The target is a calcineurin-like phosphoesterase family protein.

Target sequence: MGDSVQLQLAGETVELLGERALYRPAQRALLIADLHLGKADVFRRAGIGLPAGGTAHDLERLDALLAQRDVQALWILGDLLHGPAPRAAWHRRWSAWRERHCALRVIAIRGNHDRALAGADLHIEAAGEQVEDGPFVLRHDPLPHPTGHVLCGHLHPLAKLPGLSRRWPAFWLRERVTILPAFSQFTAGIVPTLSEGERLVACVEGDAMALPVR

Starting minibinder sequence: PDEDNIEGWDPTLRETMRIVLIRVLRMMLAKLKRELAAESSRKERRRIKRAMVATKRAIAEFEAM

Here is the predicted structure of the unmutated complex.
Amino acid sequence: MGDSVQLQLAGETVELLGERALYRPAQRALLIADLHLGKADVFRRAGIGLPAGGTAHDLERLDALLAQRDVQALWILGDLLHGPAPRAAWHRRWSAWRERHCALRVIAIRGNHDRALAGADLHIEAAGEQVEDGPFVLRHDPLPHPTGHVLCGHLHPLAKLPGLSRRWPAFWLRERVTILPAFSQFTAGIVPTLSEGERLVACVEGDAMALPVR
Amino acid sequence: PDEDNIEGWDPTLRETMRIVLIRVLRMMLAKLKRELAAESSRKERRRIKRAMVATKRAIAEFEAM
Repeated sequence: MGDSVQLQLAGETVELLGERALYRPAQRALLIADLHLGKADVFRRAGIGLPAGGTAHDLERLDALLAQRDVQALWILGDLLHGPAPRAAWHRRWSAWRERHCALRVIAIRGNHDRALAGADLHIEAAGEQVEDGPFVLRHDPLPHPTGHVLCGHLHPLAKLPGLSRRWPAFWLRERVTILPAFSQFTAGIVPTLSEGERLVACVEGDAMALPVR
Repeated sequence: PDEDNIEGWDPTLRETMRIVLIRVLRMMLAKLKRELAAESSRKERRRIKRAMVATKRAIAEFEAM
């Protein structure tokens, strides 16, 4: 069990998890972004050897998260599917996973690549582009909201640590926007330039680590 | 100031980041140890062992700061 970072966002206690998820204990809700089902199949077709990853591995990561927390709802903040991936690359595994978790609500916010969600037989609640839930506005894109704190994905933030060439997925904490790391393990992303008051929480080998700000 | 070399940083920030870096490197080493224990390929075992040596060296350097 990896360490998490617990903090207040907009007056609500949340936990940032090293497995690239945000947990809202008062709501019994787990949030992830950019799951990209089917991505590993595209890489294997291109001849790229993957040491670990793919749909099955990411679903096992979700199983572990669900076992460690009291979760009634899983929110996917956009890009549930990897757009280029054929349906056959992910659908059977997803369907089996949904059967194993049939009591779990799975709600998807529509992302840039999720236009076909309604016809995909995913056993999800398709919630459109934005949902207000308590103090939060749940979106895919990191657009600020006049009155709510935005929880989102899309940018795939990464942390760079001094002297290390490796990058780690990270939560990017802005004044009224929190950007989740991509859940998918083989994700390109950006190392953000932080403005005053902004923070990163890196996901390092299953632990969440708050980084100091220069 | 060099963003990849913390020696010139404010002393409080340097110490905080040094602790983070040592922790990260120790986690990387622990993962490499588990990978080595599960790996049967002689080529892959050599690769893992070289990575472990480099990681231990980096830990020692930050601990000596």

All structures and binding effects described here are computed predictions, not measurements.

In the starting design, Met28 on the binder's first helix rests against target Trp168. Is the predicted effect of Met28 to Leu on affinity positive, negative, or null?

Result: Null, so the starting design remains the current lead. Leucine also meets Trp168, which suggests that either hydrophobic side chain can cover the aromatic ring.

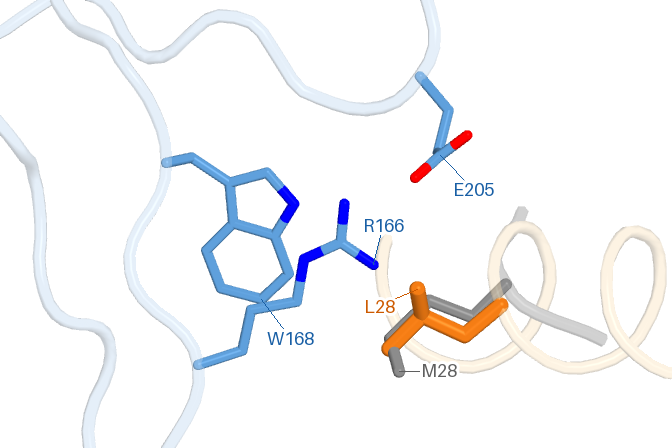
Binder Met28 to Leu, with the old side chain in gray, the new one in orange, and target Arg166, Trp168 and Glu205 in blue. These views use one predicted model apiece and draw its polar contacts as dashes; a bond that most other predictions lack is treated as absent in the text.

Next along the helix, binder Met27 lies against target Val204, Glu205, Asp207 and Met209. Suppose we change Met27 to Ile: what happens to binding?

Result: Predicted binding increases, and this variant becomes the current lead. Isoleucine keeps the contacts with Val204, Glu205 and Asp207, though not with Met209 in this model. Its branched, less flexible side chain may settle against this stretch of target strand and loop with less loss of freedom.

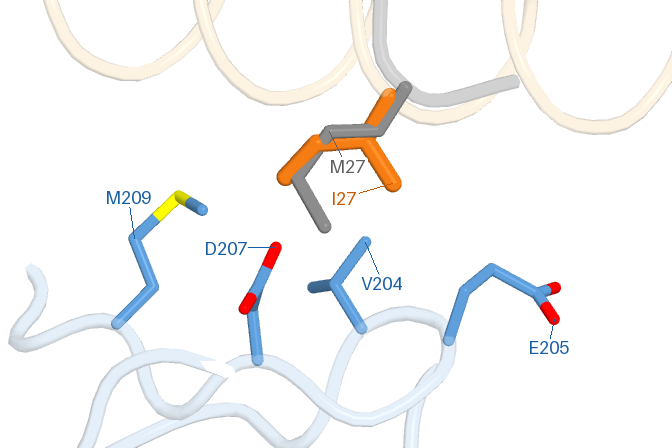
Binder Met27 to Ile, beside target Val204, Glu205, Asp207 and Met209.

Binder Leu21, also on the first helix, sits against Leu161, Pro162 and Leu164 in a target loop. Is the Leu21 to Ala variant a stronger binder?

Result: No, it is predicted to be weaker, and Leu21 stays. Alanine only grazes target Leu161, so it is probably too short to cover this hydrophobic loop.

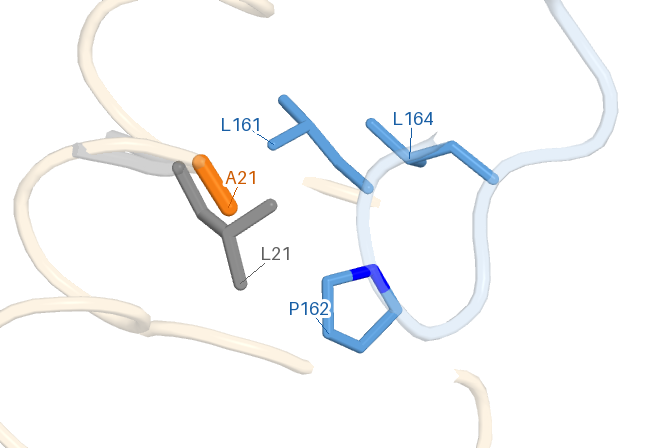
Binder Leu21 to Ala, beside target Leu161, Pro162 and Leu164.

Take the same binder leucine, with its contacts to target Leu161, Pro162 and Leu164. Is the Leu21 to Arg variant likely to gain or lose affinity?

Result: Likely neither; predicted affinity holds, and the current lead is unchanged. Arginine lies against target Leu164 and hydrogen bonds to the backbone of Pro162, while binder Met17 picks up target Leu161. A long, flexible stem with a polar tip seems to make up for the lost leucine.

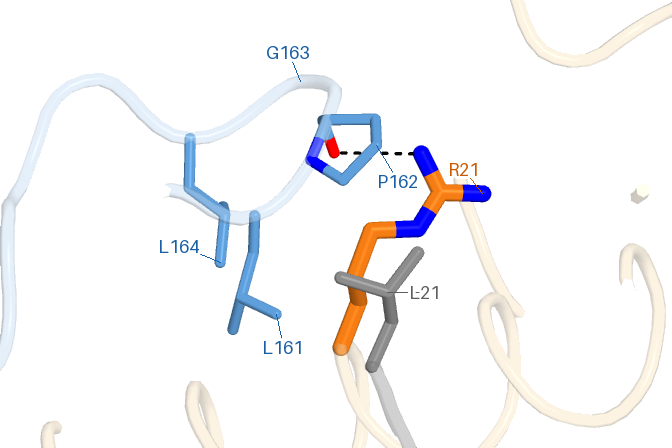
Binder Leu21 to Arg, beside target Leu161, Pro162, Gly163 and Leu164.

Asp4, in the binder's opening loop, forms a salt bridge with target Lys160 and a hydrogen bond to the backbone of target Gly163. Is the effect of Asp4 to Asn on modelled affinity positive, negative, or null?

Result: Null, and Asp4 is kept. Asparagine hydrogen bonds to both target partners, suggesting that a neutral polar group can stand in for the charge.

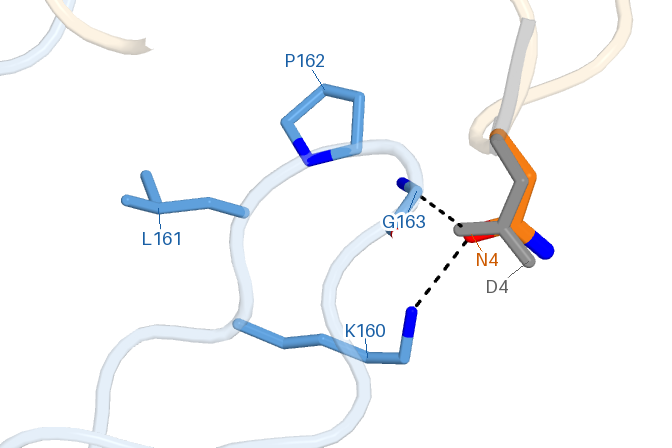
Binder Asp4 to Asn, beside target Lys160, Leu161, Pro162 and Gly163.

Further along that binder loop, Trp9 leans on target Pro162 and Arg214. If we introduce Trp9 to Gln, what happens to binding?

Result: Predicted binding decreases, so the change is dropped. Glutamine loses Pro162 and only brushes Arg214. It probably cannot replace the broad, flat ring that tryptophan lays against a proline.

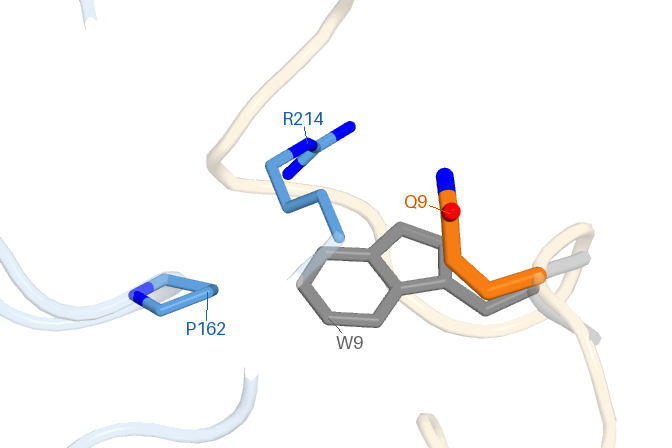
Binder Trp9 to Gln, beside target Pro162 and Arg214.

On the first helix, binder Arg23 makes a salt bridge with target Asp3 and touches target Met209. Is the Arg23 to Asn variant a stronger binder?

Result: No, it is expected to bind about as well, and the current lead stands. Asparagine keeps the Met209 contact without the salt bridge, so that charge pair appears to add little.

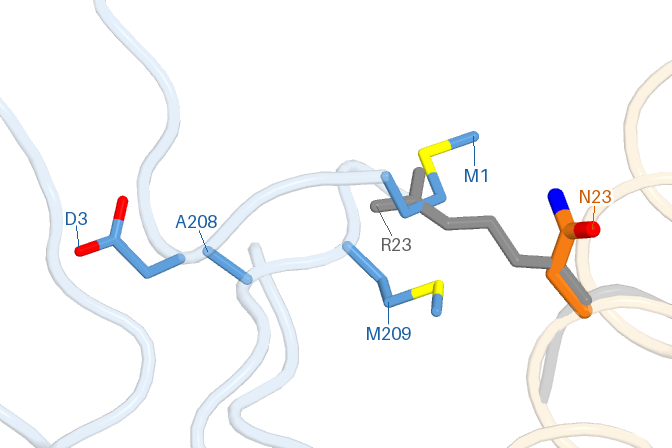
Binder Arg23 to Asn, beside target Met1, Asp3, Ala208 and Met209.

Binder Ala30 sits on the same helix but makes no lasting contact with the target. Is the Ala30 to Lys variant likely to gain or lose affinity?

Result: Likely neither; computed affinity holds, and Ala30 stays. Lysine finds no stable partner either, which probably explains why its length and charge make little difference.

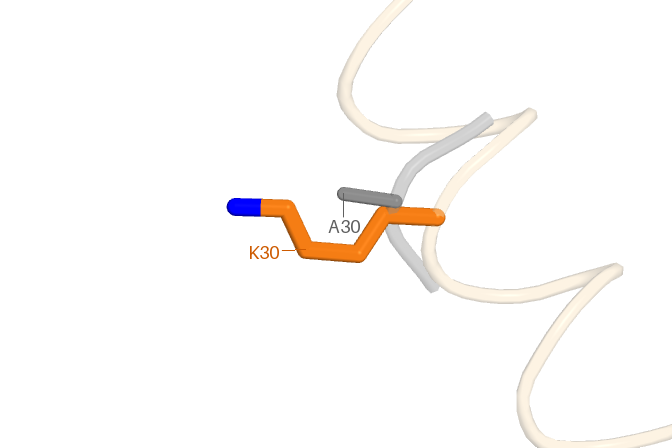
Binder Ala30 to Lys, with no target residue near enough to draw.

Earlier in the helix, binder Thr16 rests on Pro212 in a target loop. Is the predicted effect of Thr16 to Ala on affinity positive, negative, or null?

Result: Positive, and Ala16 joins Ile27 in the current lead. Alanine still rests on Pro212, so the contacts alone do not explain the gain. Removing threonine's branched, partly polar side chain may let the helix sit more comfortably against the proline.

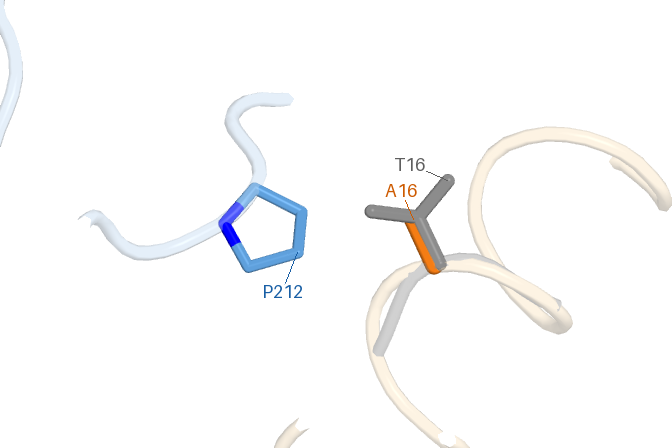
Binder Thr16 to Ala, beside target Pro212.

In this lead, binder Met28 still lies against target Trp168. What happens to binding if we introduce Met28 to Leu alongside Ala16 and Ile27?

Result: Predicted binding stays put, and Met28 is retained. Leucine again preserves the Trp168 contact, so the two side chains look interchangeable in both settings.

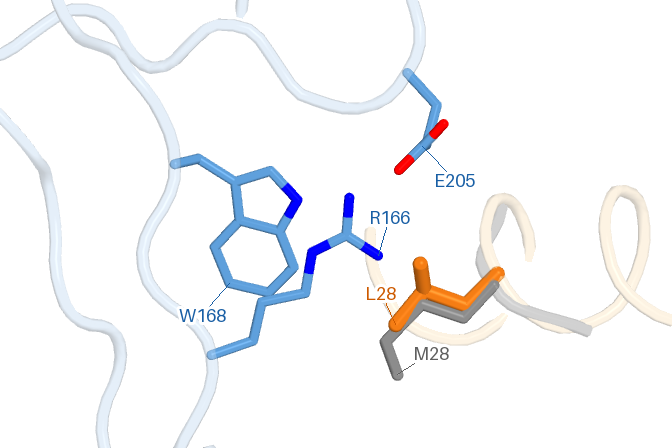
Binder Met28 to Leu, beside target Arg166, Trp168 and Glu205.

Binder Arg23 continues to pair with target Asp3 and touch target Met209. Is the Arg23 to Ala variant a stronger binder?

Result: No, it is predicted to bind about as well, and Arg23 stays. Alanine gives up the salt bridge and contacts target Met1 and Met209. Modest nonpolar contact may be all this position needs.

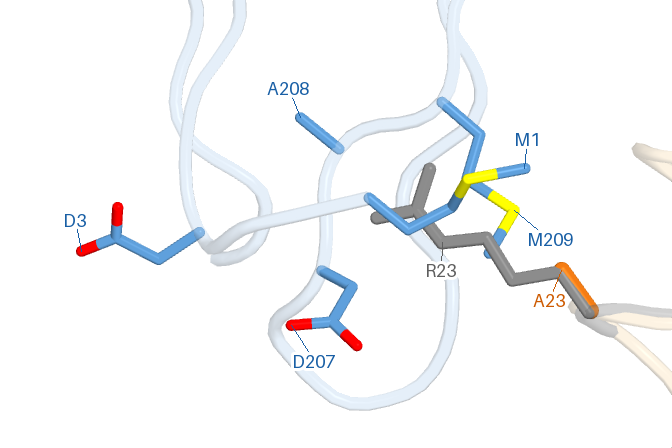
Binder Arg23 to Ala, beside target Met1, Asp3, Asp207, Ala208 and Met209.

Near the start of the first helix, binder Thr12 has no consistent partner on the target. Is the Thr12 to Arg variant likely to gain or lose affinity?

Result: Likely neither; modelled affinity holds, and the change is not carried forward. Even the long arginine forms no persistent contact, suggesting that this position lies outside the interface.

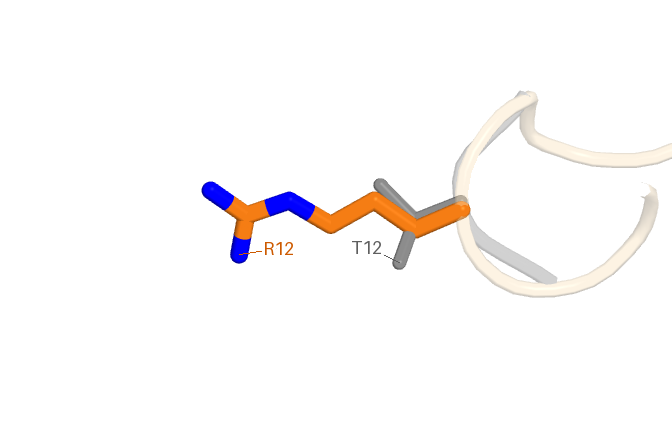
Binder Thr12 to Arg, with no target residue near enough to draw.

Back in the opening loop, binder Asp4 holds target Lys160 by a salt bridge and the Gly163 backbone by a hydrogen bond. Is the computed effect of Asp4 to Ile on affinity positive, negative, or null?

Result: Negative, so Asp4 remains. Isoleucine touches target Gly163 but makes neither polar interaction. Since asparagine is tolerated, the loss probably reflects missing hydrogen bonds more than missing charge.

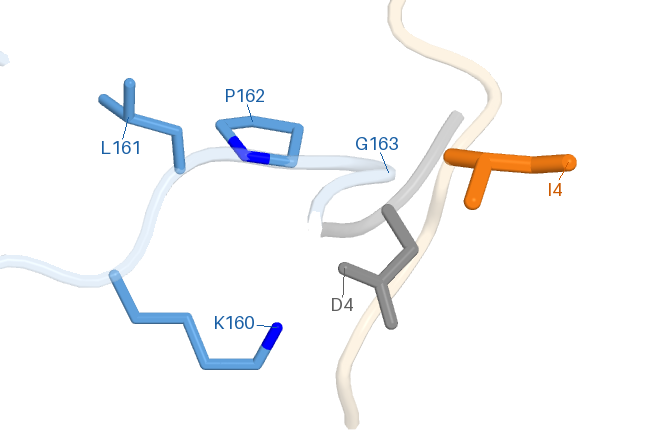
Binder Asp4 to Ile, beside target Lys160, Leu161, Pro162 and Gly163.

In the current lead, Leu25 on the binder's first helix makes only glancing contact with target Leu164. Suppose we change Leu25 to His: what happens to binding?

Result: Predicted binding increases, and the current lead now carries Ala16, His25 and Ile27. Histidine settles against target Leu164, as does binder Met28, and binder Asp4 adds packing against target Gly163. Meanwhile, binder Leu21 loses target Leu161 and Leu164. The flat ring may suit this loop better, although the gain could also come from the wider rearrangement.

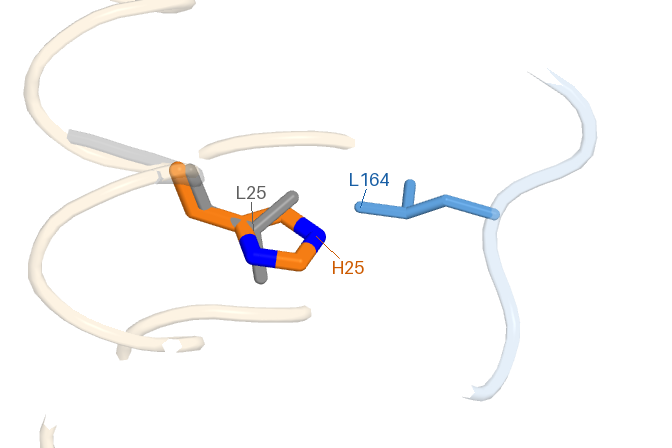
Binder Leu25 to His, beside target Leu164.

Binder Ala16 lies against target Pro212. Is the Ala16 to Gly variant a stronger binder?

Result: No, it is expected to bind about as well, and Ala16 is kept. Glycine hardly reaches Pro212, which suggests that being small matters more here than the contact made by alanine's methyl group.

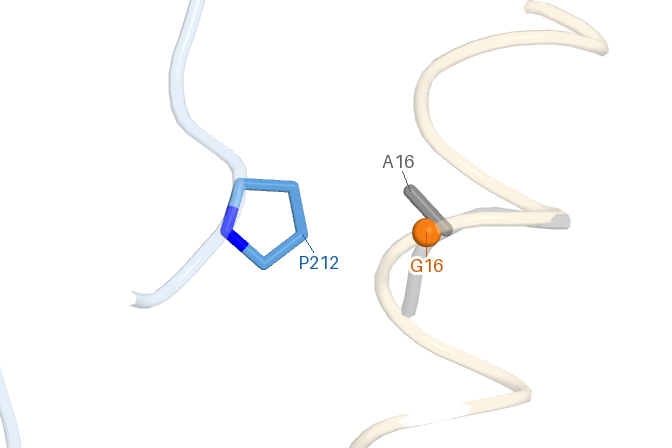
Binder Ala16 to Gly, beside target Pro212.

With His25 in place, binder Leu21 rests only on target Pro162. Is the Leu21 to Tyr variant likely to gain or lose affinity?

Result: Likely to lose it, and the predicted loss is large, so Leu21 stays. Tyrosine contacts target Leu161, Pro162 and Leu164 and hydrogen bonds to the Pro162 backbone. Binder Val20 also reaches target Leu161, and binder Arg23 hydrogen bonds to the backbone of target Ala208. However, binder Ile6 and Met17 come off target Pro162, and binder Asp4 loses its packing against target Gly163. The rigid, bulky ring may displace its neighbors in a way that flexible arginine avoids. New contacts at one position need not improve the whole interface.

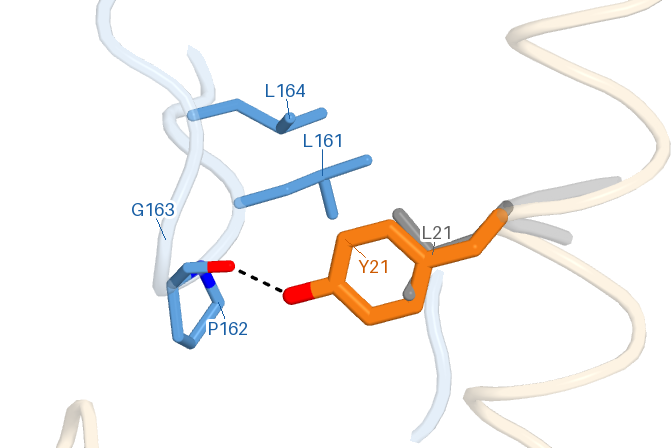
Binder Leu21 to Tyr, beside target Leu161, Pro162, Gly163 and Leu164.

Binder Arg23 now forms salt bridges with target Asp3 and Asp207 and lies against target Asp3 and Met209. Is the predicted effect of Arg23 to Lys on affinity positive, negative, or null?

Result: Null, and the current lead is unchanged. Lysine keeps the Asp3 bridge and the Met209 contact but loses Asp207, while binder Pro1 gains contact with target Arg214. As with asparagine and alanine, the exact charge pairing seems unimportant.

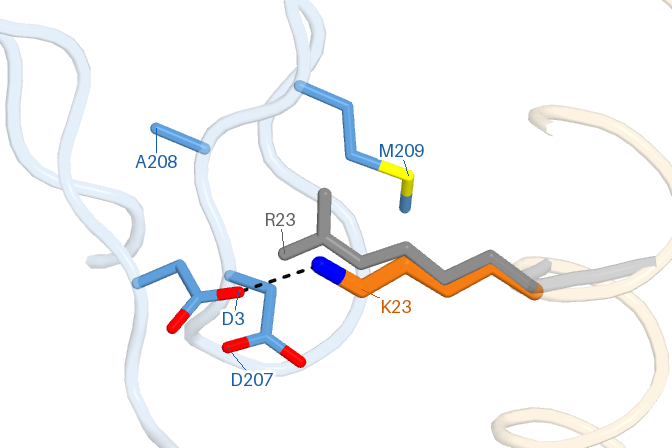
Binder Arg23 to Lys, beside target Asp3, Asp207, Ala208 and Met209.

In the current lead's opening loop, Trp9 has target Pro162 as its only partner. If we introduce Trp9 to Gln in this setting, what happens to binding?

Result: Predicted binding decreases sharply, and Trp9 is retained. Glutamine makes no lasting target contact, and binder Asp4 loses both its hydrogen bond and its packing with target Gly163. The tryptophan probably helps hold the binder loop in position, so its removal is felt several residues away.

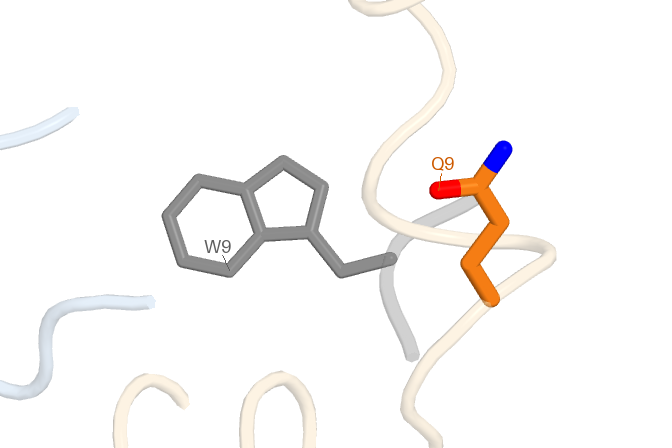
Binder Trp9 to Gln, with the old binder laid onto the new pose and no target residue near enough to draw.

The best design overall combines Thr16 to Ala, Leu25 to His and Met27 to Ile. It ranks far above the starting design in the predictions, and its interface is modelled with confidence.

Final sequence: PDEDNIEGWDPTLREAMRIVLIRVHRIMLAKLKRELAAESSRKERRRIKRAMVATKRAIAEFEAM

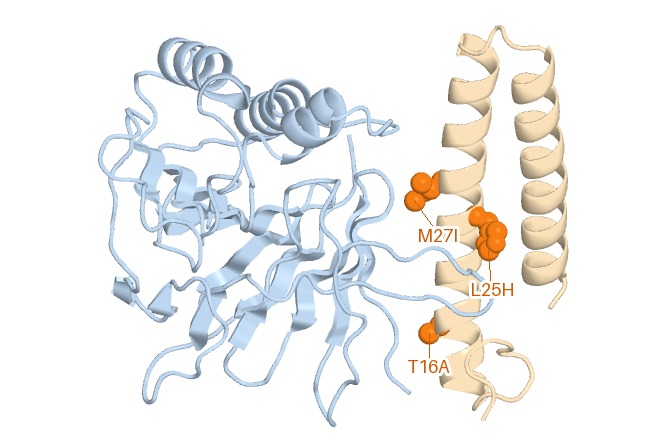
The whole final complex, with the target in pale blue, the binder in pale orange, and the side chains that differ from the start as orange spheres.

Against this target, the predictions favor a binder that covers the target loop from Lys160 to Leu164 and lays a largely hydrophobic helix face along the target stretch from Val204 to Arg214. In the binder's opening loop, they favor a hydrogen bonding side chain at position 4, either Asp or Asn, and the broad ring of Trp9 against target Pro162.

On the binder's helix, they favor a small residue at position 16, Ala or Gly, opposite target Pro212. Position 21 appears to need reach without a rigid ring, as Leu or Arg provides. Histidine is preferred to leucine at position 25 beside target Leu164, and isoleucine to methionine at position 27 beside target Val204. Either Met or Leu serves at position 28 against target Trp168. Binder Ile6, Leu13, Met17, Val24 and Lys31 also line the modelled interface, but their preferences are untested.

Binder position 23 tolerates Asn, Ala and Lys despite arginine's salt bridges, and positive charges at positions 12 and 30 bring no predicted benefit. The changes to avoid, according to the predictions, are replacing the polar group at position 4 with a hydrophobic one, trading the Trp9 ring for glutamine, and either shrinking position 21 to alanine or enlarging it to tyrosine.